# Swaps in a minibinder for programmed cell death protein 6

The target is programmed cell death protein 6.

Target sequence: MAAYSYRPGPGAGPGPAAGAALPDQSFLWNVFQRVDKDRSGVISDTELQQALSNGTWTPFNPVTVRSIISMFDRENKAGVNFSEFTGVWKYITDWQNVFRTYDRDNSGMIDKNELKQALSGFGYRLSDQFHDILIRKFDRQGRGQIAFDDFIQGCIVLQRLTDIFRRYDTDQDGWIQVSYEQYLSMVFSIV

Starting binder sequence: QSSFSERLSPETEASLARFAEDLAREVLRERGGSGPIDEGRLRSLSRLFFRQFIAYRRAADEGEEAAERAMERQREELRRFFQ

Computed backbone of the complex, before any changes:
Amino acid sequence: MAAYSYRPGPGAGPGPAAGAALPDQSFLWNVFQRVDKDRSGVISDTELQQALSNGTWTPFNPVTVRSIISMFDRENKAGVNFSEFTGVWKYITDWQNVFRTYDRDNSGMIDKNELKQALSGFGYRLSDQFHDILIRKFDRQGRGQIAFDDFIQGCIVLQRLTDIFRRYDTDQDGWIQVSYEQYLSMVFSIV
Amino acid sequence: QSSFSERLSPETEASLARFAEDLAREVLRERGGSGPIDEGRLRSLSRLFFRQFIAYRRAADEGEEAAERAMERQREELRRFFQ
Repeated sequence: MAAYSYRPGPGAGPGPAAGAALPDQSFLWNVFQRVDKDRSGVISDTELQQALSNGTWTPFNPVTVRSIISMFDRENKAGVNFSEFTGVWKYITDWQNVFRTYDRDNSGMIDKNELKQALSGFGYRLSDQFHDILIRKFDRQGRGQIAFDDFIQGCIVLQRLTDIFRRYDTDQDGWIQVSYEQYLSMVFSIV
Repeated sequence: QSSFSERLSPETEASLARFAEDLAREVLRERGGSGPIDEGRLRSLSRLFFRQFIAYRRAADEGEEAAERAMERQREELRRFFQ
């Protein structure tokens, strides 16, 4: 018997628990102005990427940067204004706090067991083999572990695929017959 | 020849088409570079997923062994699509 099939994702979405309070607005405005190098009032994906660190000596995952910008860009302008940036800052800070909780040896990377603990804490119940698939697909460092930026990307994709599955998994036996984990395994075999 | 499609209501067919497109868009977003999603590839992959889910649903009605075979063919078709 399969160890787990579908379980609803976290009700508030996968990711940080209750977040820390935002820094004061003048601090955030100063950060925004330093990141917005062309002073256009809109931080681009390139500017945001340059402002972020994954704790390694590699560029922050550009797919993750674009994903975050698309979450907060309400005007389809391929960037974020100051108001949207405060949301981006909180989102990244909350993920940093989550990542630190599971990066117990402070290595800047989380291994398979720490990843399993994180996803279990978000309400996912997935097989041991599935966590190997996640690391293999998202670990850009090639060390069998996941850095901060790749962890965020894996969680974003997992949440998006889960939301798609849940939207159409209505107990209507008309057309979806794959289990949640079979669905995930199929998709992650080709991304 | 597919008798399954003769039983598929327009409502169910539309829902399956939307699922196939949503999934295809996410797969292409994750596999793609920084550029916009190619609409031709999106249409092709959406149609592939749509047919695959119908084929899997029919195989599942026949039994677990048929469903497994359909899943294996599905994986191979997807692998070829991305080569």

All structures and binding outcomes here are computed predictions, with no affinity measurements behind them.

## Helix contacts from the target's Ile164 to Val191

What happens when the binder changes phenylalanine 19 to glutamate, phenylalanine 49 to tyrosine and methionine 71 to glutamine, one swap per helix?

Prediction: The mutant ranks far lower than the starting design and cannot be placed reliably on the target. Originally, Phe19 nestles among the target's Ile164, Tyr168, Trp175, Ile176 and Tyr183, while Phe49 meets Met186 and Met71 meets Val178. Burying a charge in Phe19's nonpolar pocket is probably costly, though the swaps share the result.

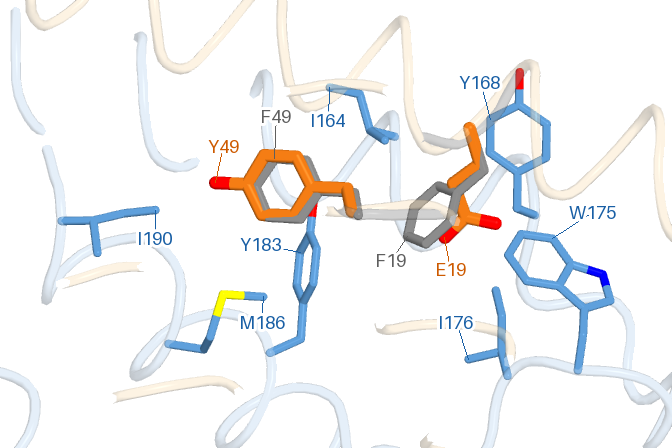
Phenylalanine 19 to glutamate and phenylalanine 49 to tyrosine, overlaid on the earlier pose near target Tyr168, Trp175 and Met186, with old side chains gray, new ones orange and target residues blue. Only one of the repeated predictions is pictured each time, with dashes for its possible hydrogen bonds; the text follows the consensus of the predictions, so the two can differ.

How does arginine 31 to glutamine, at the end of the binder's first helix, fare?

Prediction: This is a large predicted loss. Arg31 hydrogen-bonds to the backbone of the target's Ile190 and lies against Ile190 and Val191. The shorter Gln31 only grazes Ile190, and binder Val27 loses both residues too, suggesting that arginine's reach secures this end of the helix.

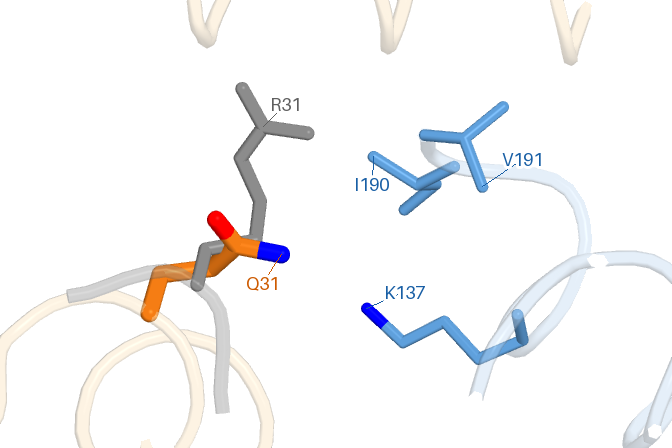
Arginine 31 to glutamine, with target Ile190 and Val191.

What does phenylalanine 49 to tyrosine do alone, in the binder's second helix?

Prediction: It is expected to reduce affinity sharply. Phe49 rests against the target's Met186, whereas Tyr49 finds no lasting partner, and binder Arg31 loses its hydrogen bond to Ile190. The added hydroxyl may fit poorly in these nonpolar surroundings. The starting design remains the running best.

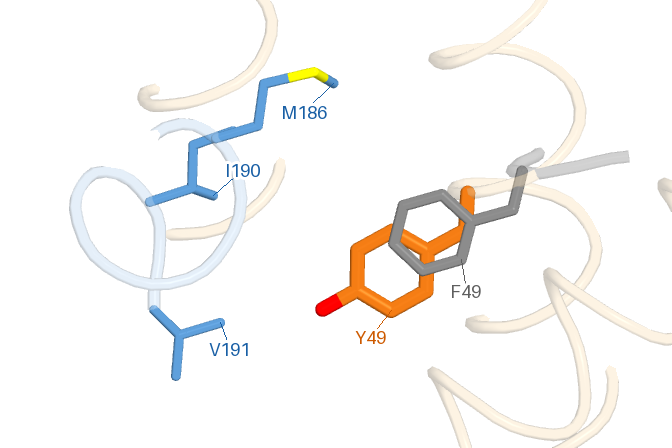
Phenylalanine 49 to tyrosine, with target Met186, Ile190 and Val191.

## The first helix along the target's Val157 and Val187

Where does the binder rank with glutamate 30 to phenylalanine?

Prediction: It ranks higher and becomes the running best. Glu30 hydrogen-bonds to the target's Gln153 but also sits beside Val157 and Val191. Phe30 gives up that bond, keeps both valines and adds Ile156 and Arg160. Removing a charge from this largely nonpolar patch may be what helps.

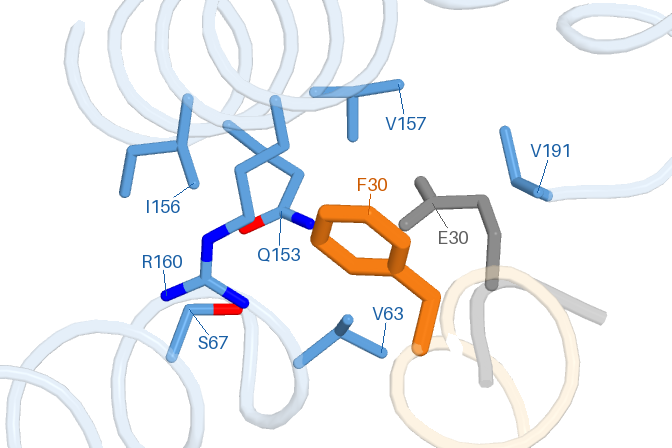
Glutamate 30 to phenylalanine, with target Gln153, Ile156, Val157, Arg160 and Val191.

What follows from combining leucine 16 to alanine and leucine 23 to glutamate in the binder's first helix with glycine 32 to proline in the next loop?

Prediction: The mutant ranks far lower, and its binding position is uncertain. In the running best, Leu16 has no stable target contact, Leu23 meets the target's Tyr183 and Val187, and Gly32 makes a backbone hydrogen bond to Arg66. A buried glutamate or a proline-stiffened loop could each be responsible.

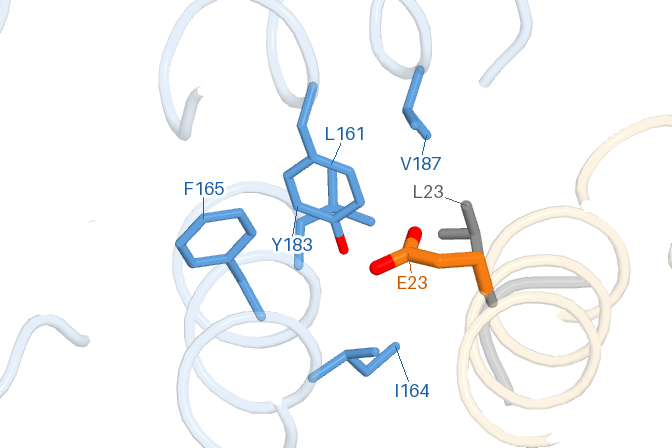
Leucine 23 to glutamate, overlaid on the earlier pose near target Leu161, Tyr183 and Val187.

How does the binder's first helix respond to valine 27 to isoleucine?

Prediction: The swap brings a predicted loss. Val27 touches the target's Val191, while Ile27 meets Val187 and Ile190 instead. Binder Phe30 loses Ile156 and Phe49 loses Met186, so the extra methyl group may nudge the surrounding fit out of place.

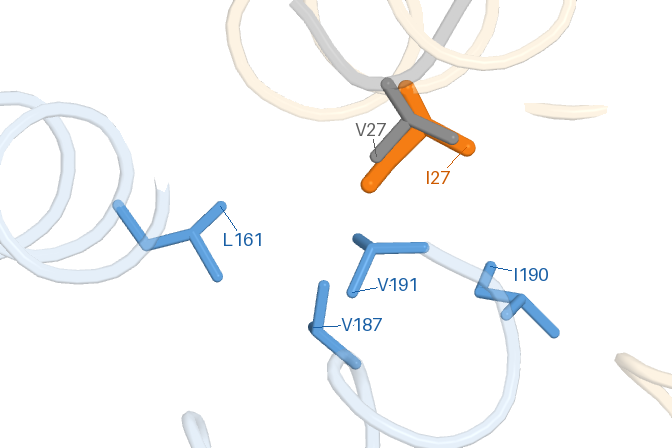
Valine 27 to isoleucine, with target Val187, Ile190 and Val191.

## The second helix and the target loop around Gln177

What is the effect of tyrosine 56 to alanine in the binder's second helix?

Prediction: The ranking is about the same. Tyr56 leans on the target's Val178, and Ala56 only brushes Gln177 and Val178. The ring apparently contributes little, and the running best keeps its tyrosine.

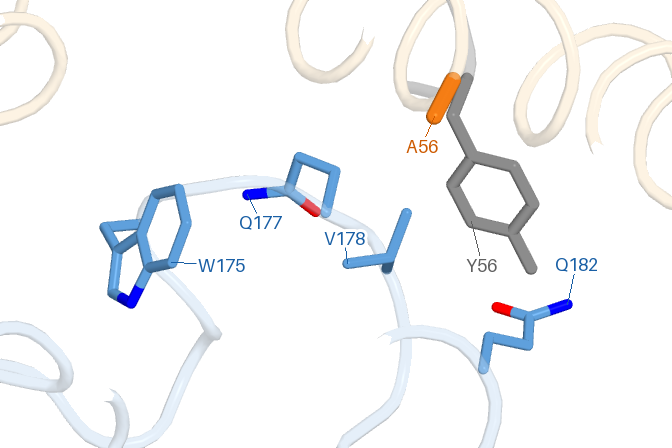
Tyrosine 56 to alanine, with target Gln177 and Val178.

And tyrosine 56 to histidine at the same binder position?

Prediction: Expected affinity is essentially unchanged. The smaller, more polar ring of His56 preserves the contact with the target's Val178. This again suggests a forgiving position, and the swap is not adopted.

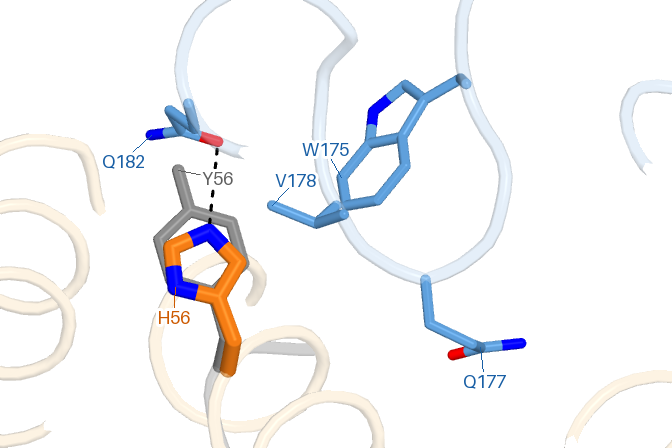
Tyrosine 56 to histidine, with target Gln177, Val178 and Gln182.

What comes of arginine 57 to phenylalanine, one binder residue along?

Prediction: A large predicted loss follows. Arg57 lies against the target's Gln177 and hydrogen-bonds to it. Phe57 reaches Ile176, Gln177 and Val178 but cannot make that bond, and binder Phe19 loses Phe165. This loop seems to value a flexible polar partner over broader nonpolar contact.

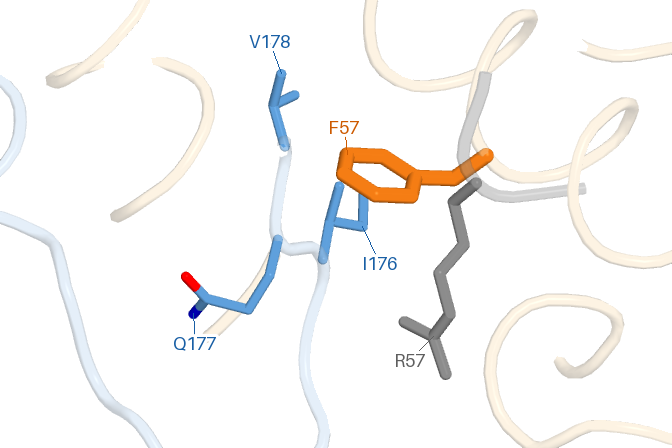
Arginine 57 to phenylalanine, with target Ile176, Gln177 and Val178.

How does the binder fare with serine 34 to glutamate in a loop, plus phenylalanine 53 to methionine and tyrosine 56 to isoleucine in the second helix?

Prediction: It ranks far lower. Glu34 loses serine's faint contact with the target's Asn76 and Ala78, while Met53 retains Val178 and Met186, and Ile56 retains Val178. Binder Phe30 also loses Ile156 and Arg160. These modest changes neither explain so large a drop nor single out one swap.

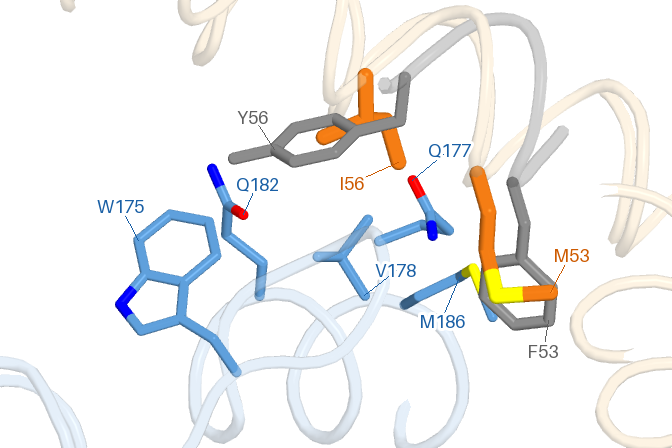
Tyrosine 56 to isoleucine and phenylalanine 53 to methionine, with target Val178 and Met186.

## The first helix beside the target's Arg167 and Tyr168

What does aspartate 22 to alanine do midway along the binder's first helix?

Prediction: The mutant is expected to reduce affinity greatly. Asp22 forms a salt bridge with the target's Arg167 and a hydrogen bond to Tyr168. Ala22 still touches Tyr168 but makes neither bond, which probably accounts for the loss.

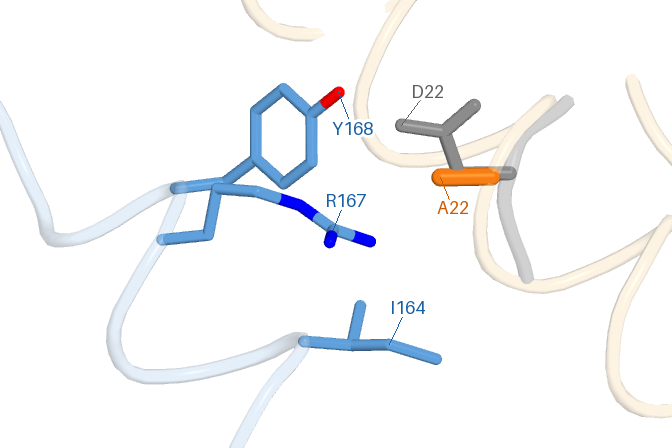
Aspartate 22 to alanine, with target Ile164, Arg167 and Tyr168.

How does aspartate 22 to leucine compare with the running best?

Prediction: It also ranks far lower. Binder Leu22 meets the target's Ile164 but loses Arg167 and Tyr168. Leucine branches much as aspartate does, so shape appears to be no substitute for the negative charge and hydrogen bonding.

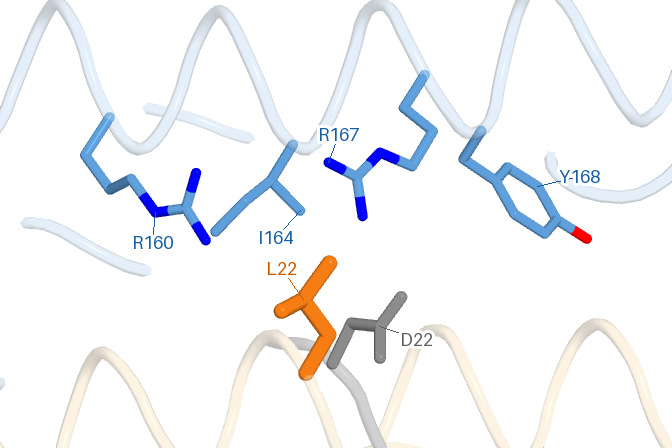
Aspartate 22 to leucine, with target Arg160, Ile164, Arg167 and Tyr168.

What about aspartate 22 to glycine in the binder?

Prediction: The predicted loss is again large. Gly22 merely skims the target's Ile164 and may also loosen the helix. What all the replacements lack is the carboxylate that pairs with Arg167 and Tyr168, so Asp22 stays.

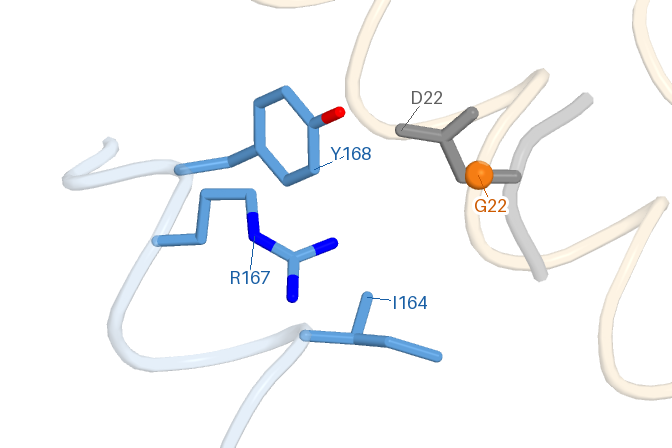
Aspartate 22 to glycine, with target Ile164, Arg167 and Tyr168.

## The first and third helices near the target's Trp175 and Met186

What results from threonine 12 to glutamine and leucine 16 to alanine in the binder's first helix, with methionine 71 to tyrosine in the third?

Prediction: The combination is expected to enhance affinity, and all of it enters the running best. Neither Thr12 nor Gln12 holds a lasting target contact here, but Ala16 settles against the target's Trp175, which Leu16 does not. Tyr71 keeps methionine's contacts with Gln182 and Met186 and adds hydrogen bonds to their backbones. Those bonds are a plausible contributor, although no mutant tests Tyr71 alone.

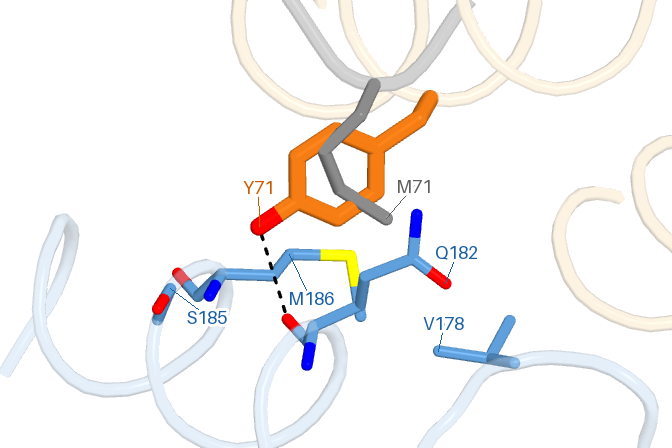
Methionine 71 to tyrosine, with target Val178, Gln182, Ser185 and Met186.

## The first helix between the target's Arg160 and Val191

Where does phenylalanine 30 to alanine leave the binder?

Prediction: It ranks higher, and Ala30 is carried forward. Of the ring's target partners, Ile156, Val157, Arg160 and Val191, alanine keeps only Val191. Meanwhile, binder Glu26 gains contact with Arg160 and Arg31 with Val191. A small, helix-friendly residue may let its neighbors settle better. The earlier gain here therefore plausibly reflects removing glutamate more than adding bulk.

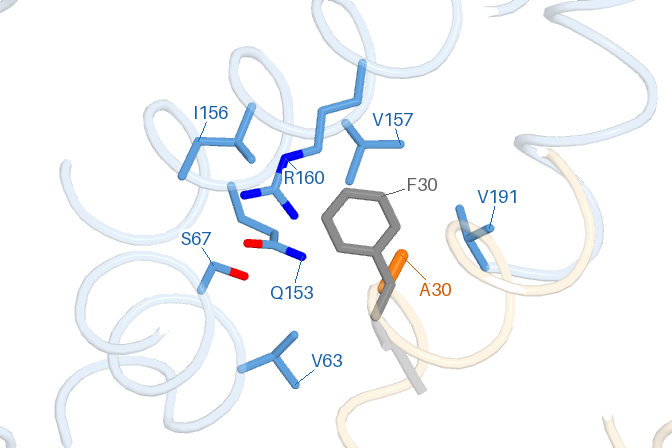
Phenylalanine 30 to alanine, with target Ile156, Val157, Arg160 and Val191.

What happens with leucine 8 to alanine in a binder loop, alongside leucine 23 to phenylalanine and glutamate 26 to aspartate in the first helix?

Prediction: The mutant ranks far lower and yields no trustworthy bound arrangement. Beforehand, Leu8 only glances off the target's Trp175, Leu23 fits against Tyr183 and Val187, and Glu26 touches Ile164 and forms a salt bridge with Arg160. Phenylalanine may crowd the interface, or aspartate may fall short of Arg160, but the effects cannot be separated.

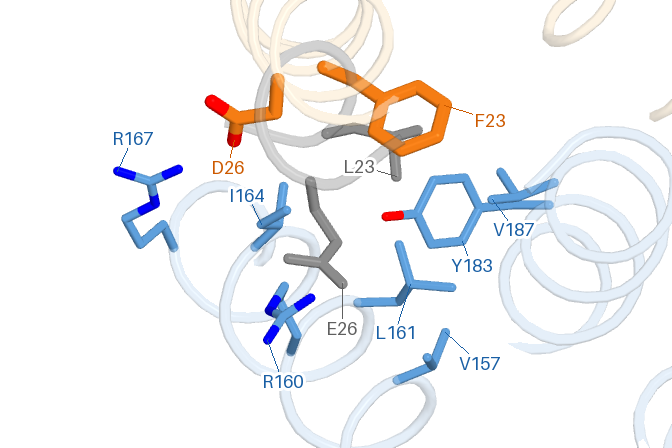
Leucine 23 to phenylalanine and glutamate 26 to aspartate, with target Arg160, Ile164, Tyr183 and Val187.

How does the binder rank with leucine 23 to tryptophan alone?

Prediction: This is a large predicted loss. Trp23 keeps the target's Tyr183 and Val187 and adds Leu161 and Ile164. However, binder Val27 loses Ile190 and Val191, and Gly32 loses its backbone bond to Arg66. The bulky ring may wedge the end of the helix away from its partners.

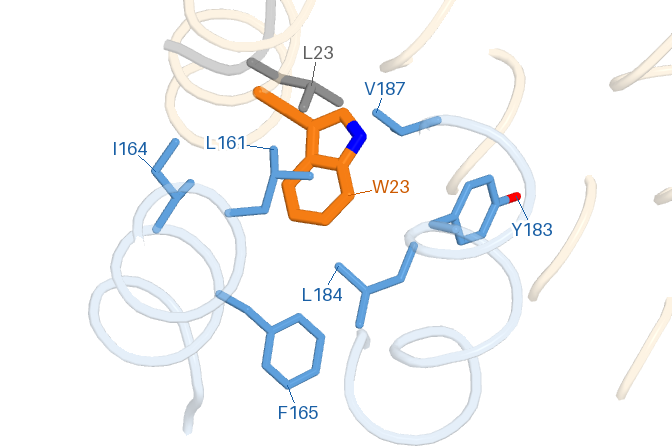
Leucine 23 to tryptophan, with target Leu161, Ile164, Tyr183 and Val187.

## The whole interface

The best design overall carries threonine 12 to glutamine, leucine 16 to alanine, glutamate 30 to alanine (by way of phenylalanine) and methionine 71 to tyrosine. It ranks far higher than the start, and its interface is predicted with confidence.

Final binder sequence: QSSFSERLSPEQEASAARFAEDLAREVLRARGGSGPIDEGRLRSLSRLFFRQFIAYRRAADEGEEAAERAYERQREELRRFFQ

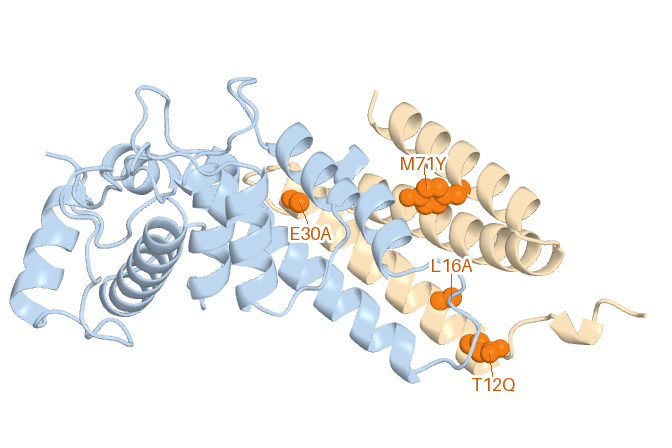
The final complex, with the target pale blue, the binder pale orange and side chains that differ from the start shown as orange spheres.

The predictions favor a first helix with closely fitted nonpolar side chains: Phe19 in the pocket around the target's Tyr168 and Trp175, Leu23 against Tyr183 and Val187, and Val27 against Ile190 and Val191. Position 30 does best small and uncharged. Only combined swaps test Phe19.

They also favor polar anchors. Binder Asp22 pairs with the target's Arg167 and Tyr168, Arg31 reaches the Ile190 backbone, and Arg57 engages the loop from Gly174 to Gln177. Glu26 opposite the target's Arg160 and Tyr71 beside Gln182 and Met186 look useful, though neither is tested alone. Binder position 56 tolerates alanine or histidine.

The changes to avoid, on these predictions, are extra bulk at binder positions 23 and 27, a hydroxyl on Phe49, and loss of the charged anchors at 22, 31 and 57. This target appears to reward a close fit with well-placed polar bonds more than sheer contact area.